The target, a DUF6950 domain-containing protein from Enterobacteriaceae: MFKKQAQLTDYINSLIGKPLQYGIVDCNIATLKVVDILFDTDYHDKIFQKYTDAKSGYALAKKEIGYTNAVDFLKKYYQETDIPSDGGLTIKKIKAGRLNEYHIGIVYSGFVLALKDGVFQMVPLFDTEYDLLLGVK

The starting nanobody: QVQLQESGGGLVQAGGSLRLSCAASGTTISTYSWGWYRQAPGKQREWVAGIDKGGNTKYADFVKGRFTISRDNAKNTVFLQMNSLKPEDTAVYYCNRLGRRRSERLEPWGKGTQVTVSS

Structure prediction before any mutation:
């Protein structure tokens, strides 16, 4: 039986250095995969490889899994915290036009896996701006 | 004008123990969450342990139950008890405030305290 920590580590490592590719390697896909690993859900496969841009991805996630507000959805599994821990999430609210958008990073080993310059990179946590830090309950 | 003074480091053989202290001035430690970080030569600074206002603690996976973070509010001091030390624990150790926003973390960092674990 694989430990959830090992699955999380393997998945995070698989993303490092990958460029943004909507529906395959993006913040929503990565976040939902982390939720699936940690909480034994099946959200990732409902949208994986089924959209090619941000707008259609949002619409599909809303339709298939009820992912209308990312923070409200994630708080079903996470709680607000000051303490970073593996599998936690950084949330930065992006004021972009008509939609509430969130830049989501995945906390791992004192770093945050996040898109930077179009590529998933590990950024030291203390160099990361966020509005909210979420941790596993 | 918050200042942090890390201390308690030194040279120790593998398997040994050290207790690090983080004395704070200009702030009351009980009103914030606190963490320990470490930086080995040529590496980026990495998080080690944290304690929140309610006393809940969390640790990086590499700690594996060997370290314990604690605080003494009367002494305005945060501690890191380090047991079963390994050569890979060799680093400069720093403390800082934790929080939801980067601005809640202190800059500049303290000078840190050197921990050297010999094989």
């Amino acid at each position: 039986m694989f430990k959830k920590q090992a699955q999380l580590t393997d998945y995070i490592n698989s993303l490092i250095g990958k460029p943004l590719q909507y529906g395959i390697v993006d913040c929503n896909i990565a976040t939902l995969k982390v939720v699936d690993i940690l909480f034994d859900t099946d959200y990732h496969d409902k949208i994986f490889q089924k959209y090619t841009d941000a707008k259609s991805g949002y619409a599909l996630a809303k339709k298939e899994i009820g992912y209308t507000n990312a923070v409200d959805f994630l708080k079903k599994y996470y709680q607000e915290t000051d303490i970073p821990s593996d599998g936690g999430l950084t949330i930065k609210k992006i004021k972009a036009g008509r939609l509430n958008e969130y830049h989501i990073g995945i906390v791992y080993s004192g770093f945050v896996l996040a898109l930077k310059d179009g590529v998933f990179q590990m950024v030291p946590l203390f160099d990361t701006e966020y509005d909210l830090l979420l941790g596993v309950k | 004008q918050v200042q942090l003074q890390e201390s308690g480091g030194g040279l120790v053989q593998a398997g040994g123990s050290l207790r690090l202290s983080c004395a704070a001035s200009g702030t009351t430690i009980s009103t914030y969450s606190w963490g320990w970080y470490r930086q080995a030569p040529g590496k980026q600074r990495e998080w080690v342990a944290g304690i929140d206002k309610g006393g809940n603690t969390k640790y990086a996976d590499f700690v594996k139950g060997r370290f314990t973070i604690s605080r003494d509010n009367a002494k305005n001091t945060v501690f890191l008890q380090m047991n079963s030390l390994k050569p890979e624990d060799t680093a400069v150790y720093y403390c800082n405030r934790l929080g939801r926003r980067r601005s809640e973390r202190l800059e500049p960092w303290g000078k840190g305290t050197q921990v050297t674990v010999s094989s």

The site comprised the target's loop from Glu80 to Asp86, its stretch from Pro124 to Leu132, and a small patch around Gly110. Acidic side chains mingled there with the hydrophobic Ile83, Pro84, Phe126 and Tyr130. Nanobody residues are numbered sequentially along the chain. All structures and binding effects were predictions from modelled interfaces, with nothing measured. Each variant was built on, and compared with, the best design so far, called the working design.

The first variant put methionine in place of both Asp52 in CDR2 and Arg105 in CDR3. Asp52 had packed on target Ile83, while Arg105 lay against target Phe126 and hydrogen-bonded to Tyr130 and the backbone of Phe126 and Thr128. The modelled interface deteriorated sharply, and no reliable pose emerged. Methionine cannot donate arginine's hydrogen bonds, but either mutation could have been responsible.

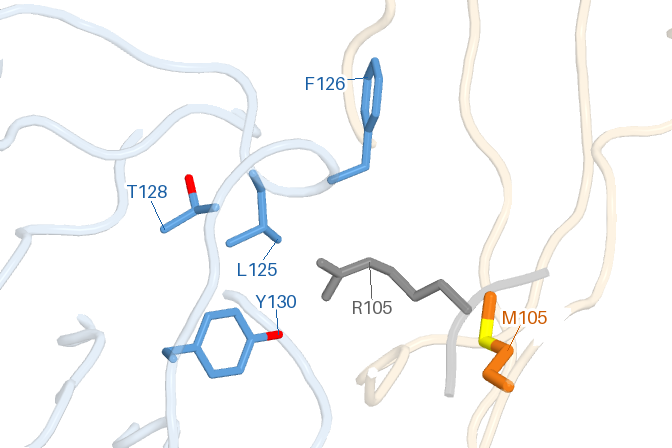
Methionine in place of Arg105, overlaid on the earlier pose near target Phe126, Thr128 and Tyr130, with the old side chain gray, the new orange and the target blue. These views use one predicted model apiece and draw its polar contacts as dashes; the description keeps to bonds found in a majority of the models.

In CDR2, leucine went in place of Ile51, which grazed target Ile83, and asparagine in place of Lys58, which packed on it. This was a far better predicted binder and became the working design. Leu51 stayed peripheral, while Asn58 kept the packing and hydrogen-bonded to the backbone of target Pro84. Binder Arg100 also gained a backbone hydrogen bond with target Tyr130. The short amide plausibly suited the loop's exposed backbone, though the two mutations were not separated.

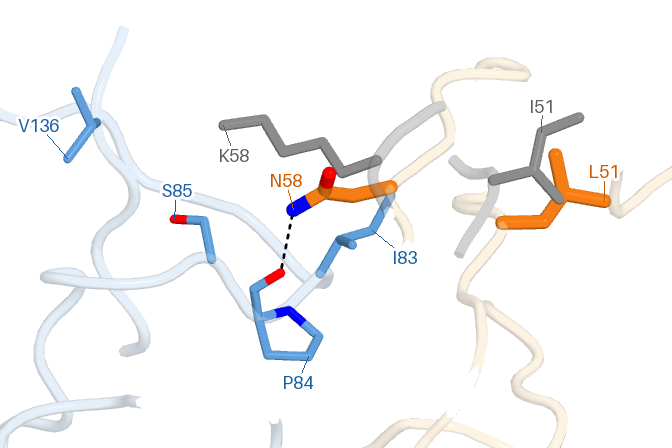
Asparagine in place of Lys58 and leucine in place of Ile51, with target Ile83 and Pro84.

Next came lysine in place of Asn58, with its hold on target Ile83 and Pro84, and tyrosine in place of CDR3's Glu107, which brushed target Phe126. The modelled interface deteriorated. Tyr107 packed on Phe126, but Lys58 lacked the Pro84 hydrogen bond, a possible cause of the decline.

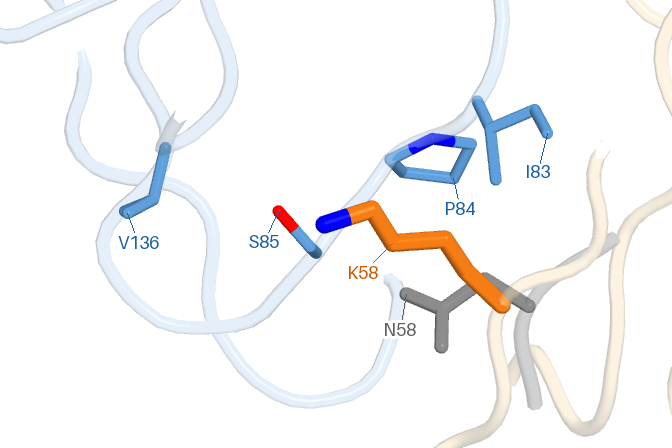
Lysine in place of Asn58, beside target Ile83 and Pro84.

Asparagine in place of Asp52, the residue resting on target Ile83, made a much poorer predicted binder. Asn52 only skimmed target Asp82 and Ile83, and binder Ser33 stopped packing on Asp82. Since the two side chains are nearly the same size, the carboxylate may have helped position this part of the nanobody.

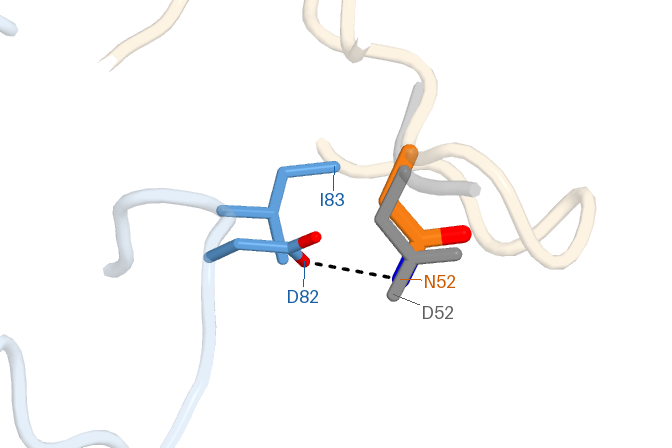
Asparagine in place of Asp52, near target Asp82 and Ile83.

Another variant carried arginine in place of Asn56, at the edge of target Ile83, and glutamate in place of CDR3's Gly99, whose backbone hydrogen-bonded to target Tyr130. Predicted binding weakened. Neither new residue made much contact, and binder Arg100 lost its bond and packing with Tyr130, though it gained a salt bridge to target Asp82. An added acid may have been unwelcome on this acidic surface.

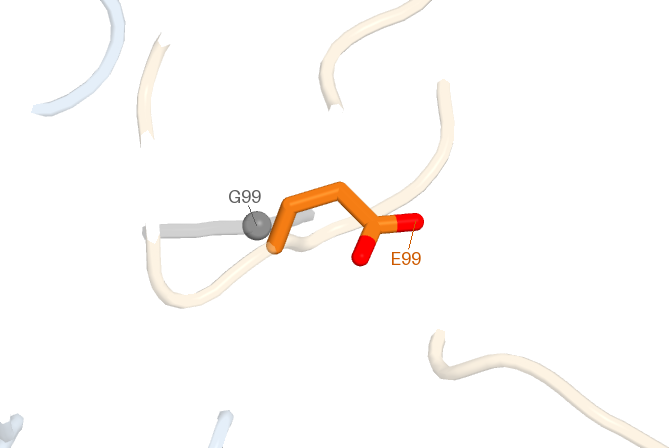
Glutamate in place of Gly99, with no target residue near enough to draw.

Tryptophan in place of Gly99 was paired with proline in place of Arg100. Both old residues had backbone hydrogen bonds to target Tyr130, and Arg100 also packed on it and bonded to the backbone of target Asp131. The modelled interface deteriorated greatly. Trp99 packed on target Pro84, Leu125, Phe126 and Tyr130, but the pose shifted, Pro100 hardly met Tyr130, and binder Arg105 left Phe126. Proline has no backbone NH to donate, and tryptophan's bulk may have displaced the loop.

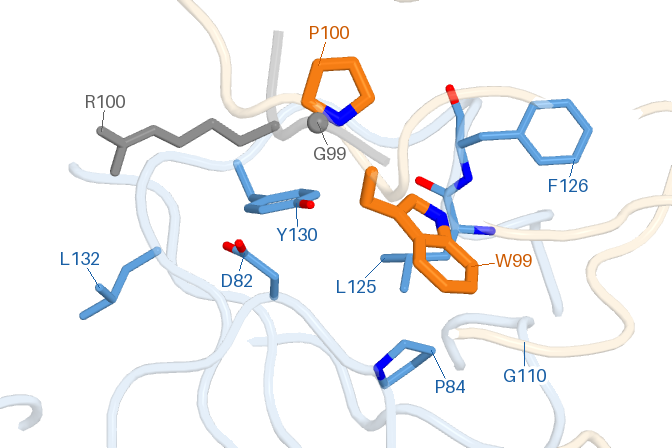
Tryptophan in place of Gly99 and proline in place of Arg100, with target Pro84, Leu125, Phe126 and Tyr130.

Alanine in place of Asn56, marginal to target Ile83, came with tyrosine in place of Asn58, which touched Ile83 and bonded to Pro84. The result was a far poorer predicted binder with no dependable pose. A large ring might not reproduce the short amide's hydrogen bond, although the alanine could also have contributed.

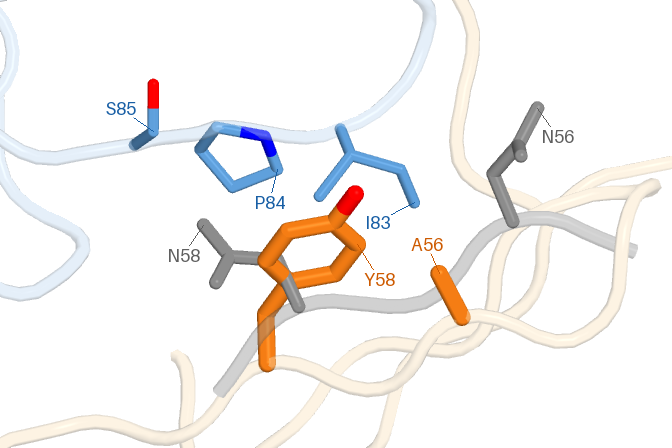
Tyrosine in place of Asn58 and alanine in place of Asn56, with target Ile83 and Pro84.

Within CDR3, arginine was tried in place of Asn96, which packed on target Phe126, and glutamate in place of Arg102, by then only brushing target Asp127 and Glu129. The modelled interface deteriorated. Arg96 found no lasting partner, Glu102 made only glancing contacts, and binder Arg100 let go of target Tyr130. Lost packing and repulsion from Glu129 were both plausible causes.

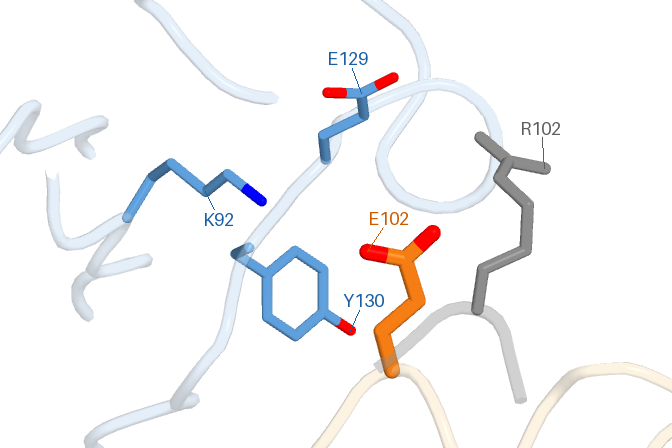
Glutamate in place of Arg102 near target Glu129 and Tyr130, with the old binder overlaid on the new pose.

With leucine in place of Asp52, against target Ile83, predicted binding fell steeply, and the nanobody could not be placed with confidence. A hydrophobic neighbour might seem ideal for isoleucine, so aspartate evidently supplied something beyond packing.

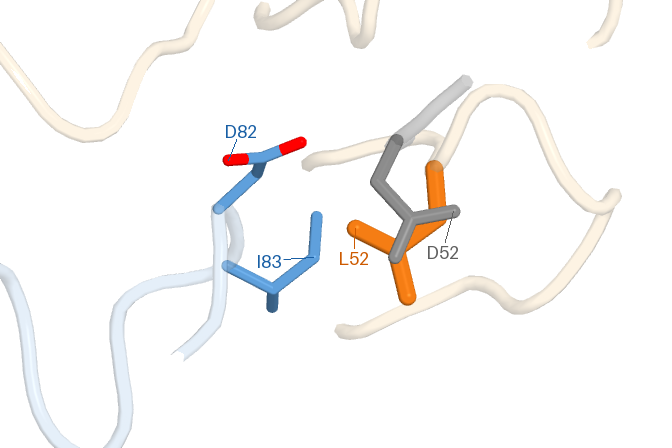
Leucine in place of Asp52, with target Asp82 and Ile83.

Arginine in place of Lys53, a CDR2 residue just reaching target Asp82, left the modelled interface about as good as before, and the mutation was not kept. Arg53 did form a salt bridge with Asp82. Such pairs often gain little when water competes for both charges.

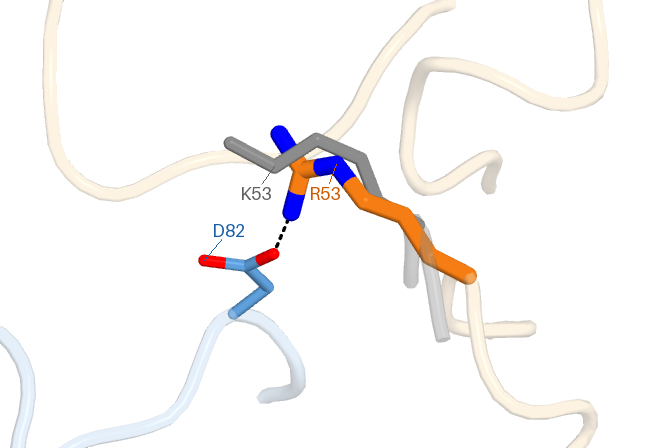
Arginine in place of Lys53, beside target Asp82.

Tryptophan in place of Asp52 set a large ring where the small acid had met target Ile83. This was a much poorer predicted binder, without a trustworthy pose. Size alone could not account for asparagine's result here, so the shared problem was probably the missing carboxylate, whose role the contacts did not explain.

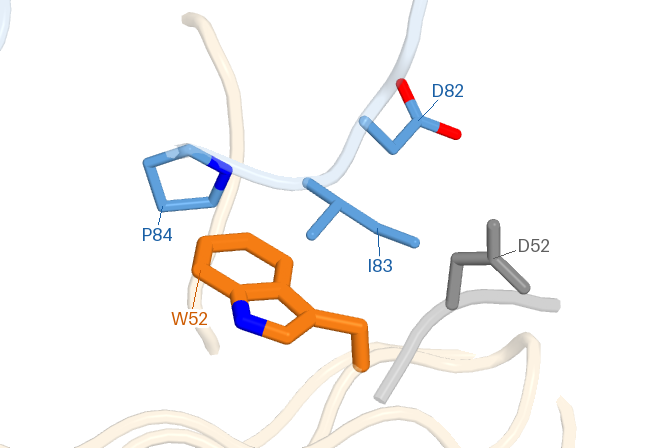
Tryptophan in place of Asp52, with target Asp82, Ile83 and Pro84.

Phenylalanine was then put in place of Arg102, which lightly touched target Asp127 and Glu129. The modelled interface improved, and this became the working design. Phe102 packed along target Asp127, Thr128 and Glu129. Even acidic loops offer backbone and aliphatic carbon, and a flat ring probably covered these better than a flexible arginine.

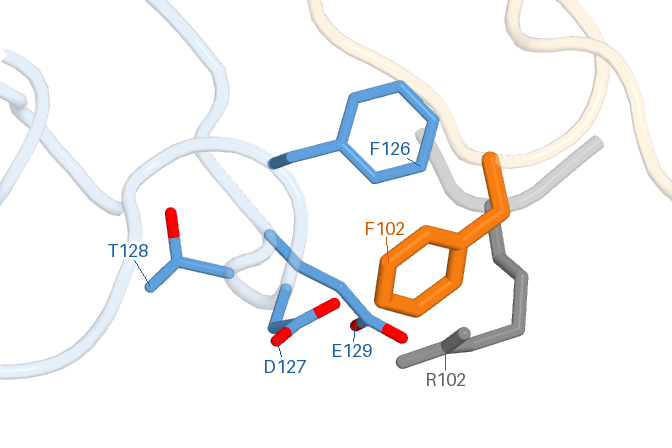
Phenylalanine in place of Arg102, with target Asp127, Thr128 and Glu129.

Valine in place of Leu106 accompanied tyrosine in place of Glu107, at two CDR3 positions on the fringe of target Phe126. The variant was a better predicted binder, and both mutations were carried forward. Val106 had no consistent contact, while Tyr107 packed on Phe126. Aromatic packing was the likely gain, though tyrosine was never tested alone. This also suggested that Lys58 had caused the earlier decline with Tyr107.

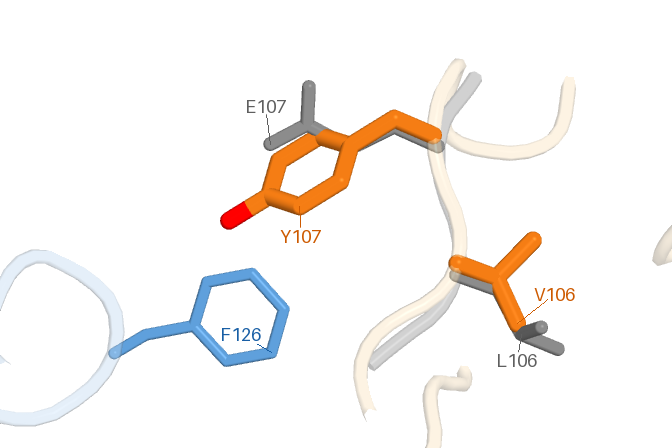
Tyrosine in place of Glu107 and valine in place of Leu106, with target Phe126.

Asparagine went in place of Leu98, a CDR3 residue packed on target Ile83. The modelled interface deteriorated markedly. Asn98 scarcely reached target Asp82 and Ile83, while binder Asn96 lost target Phe126 and Arg100 lost Tyr130. Leucine's hydrophobic contact had probably steadied the whole loop.

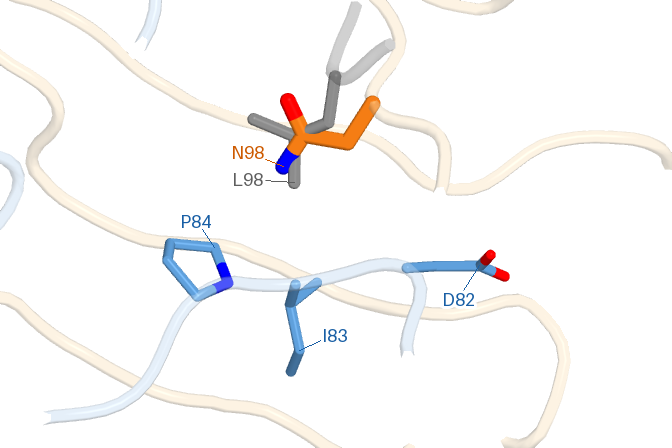
Asparagine in place of Leu98, with target Asp82, Ile83 and Pro84.

Tyrosine in place of Gly99, whose backbone bonded to target Tyr130, gave a poorer predicted binder. Tyr99 kept that bond and added packing on Tyr130, but neighbouring Arg100 lost both its own bond and its packing there. This single mutation suggested that glycine's small size or backbone freedom let the loop seat properly.

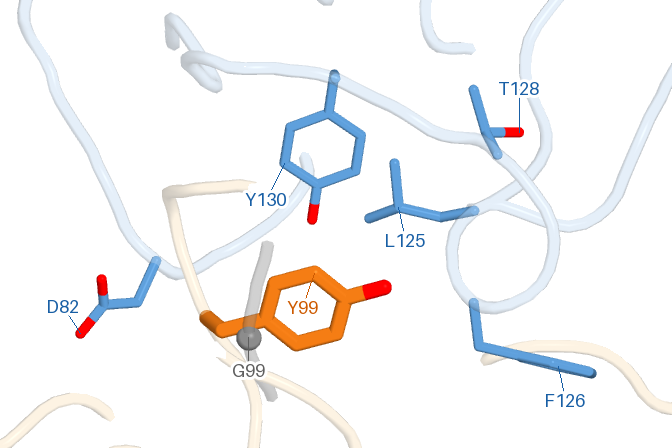
Tyrosine in place of Gly99, with target Leu125, Phe126 and Tyr130.

Methionine in place of Leu51, grazing target Ile83, was combined with histidine in place of Phe102, which covered target Asp127 to Glu129 and made a backbone hydrogen bond to Glu129. The modelled interface deteriorated. Met51 remained peripheral, while His102 moved onto target Glu129 and Tyr130, and binder Arg100 lost its hold on Tyr130 and Asp131. The smaller, more polar ring may have drawn CDR3 out of register, though methionine's share was unknown.

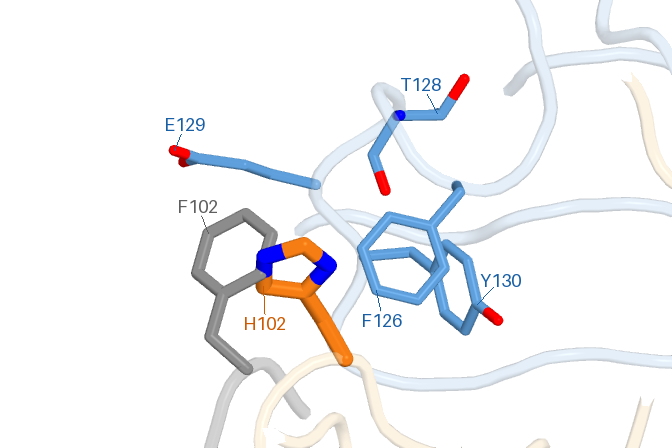
Histidine in place of Phe102 near target Thr128, Glu129 and Tyr130, with the old binder overlaid on the new pose.

Tyrosine in place of Arg97, which barely reached target Phe126, came with phenylalanine in place of Gly99, the backbone partner of target Tyr130. Predicted binding was far weaker, and no convincing pose was found. That fitted the other replacements of Gly99, although Tyr97 may have added to the loss.

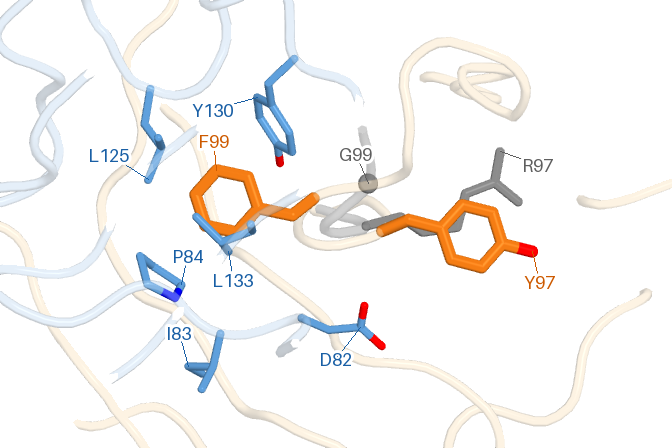
Phenylalanine in place of Gly99 and tyrosine in place of Arg97, with target Ile83, Leu125 and Tyr130.

The best design carried Leu51, Asn58, Phe102, Val106 and Tyr107. It was a far better predicted binder than the starting nanobody, with a confidently modelled interface.

Its sequence: QVQLQESGGGLVQAGGSLRLSCAASGTTISTYSWGWYRQAPGKQREWVAGLDKGGNTNYADFVKGRFTISRDNAKNTVFLQMNSLKPEDTAVYYCNRLGRRFSERVYPWGKGTQVTVSS

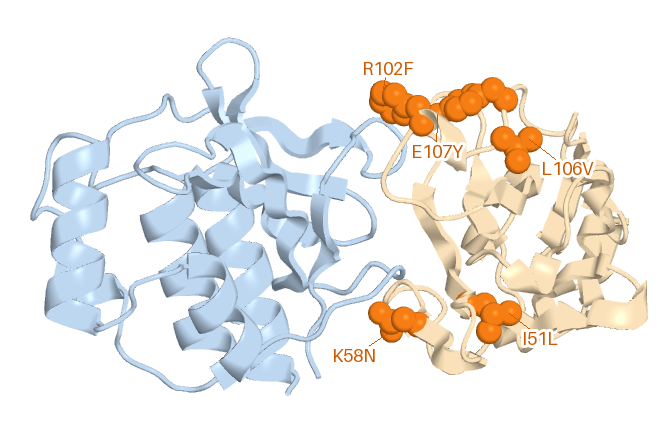
The final complex, with the target pale blue, the binder pale orange and the mutated side chains as orange spheres.

At the target's Ile83 and Pro84, the predictions favored aspartate at binder position 52, a short hydrogen-bonding amide at 58 and hydrophobic leucine at 98. Around target Phe126, they favored a cluster of binder Tyr37, Asn96, Arg105, Tyr107 and Trp109, with Arg105 also bonding to the target backbone. Phenylalanine at 102 suited the target's Asp127 to Glu129. Binder Gly99 and Arg100 held target Tyr130 through their backbones, while Arg100 and Arg101 paired with target Glu80 and Asp131.

The predictions argued against replacing binder Asp52, adding a side chain at 99 or making 98 polar, and less firmly against long or bulky residues at 58 and acids in CDR3. Extra salt bridges or packing did not necessarily help, and the favored designs preserved CDR3's backbone pairing with target Tyr130.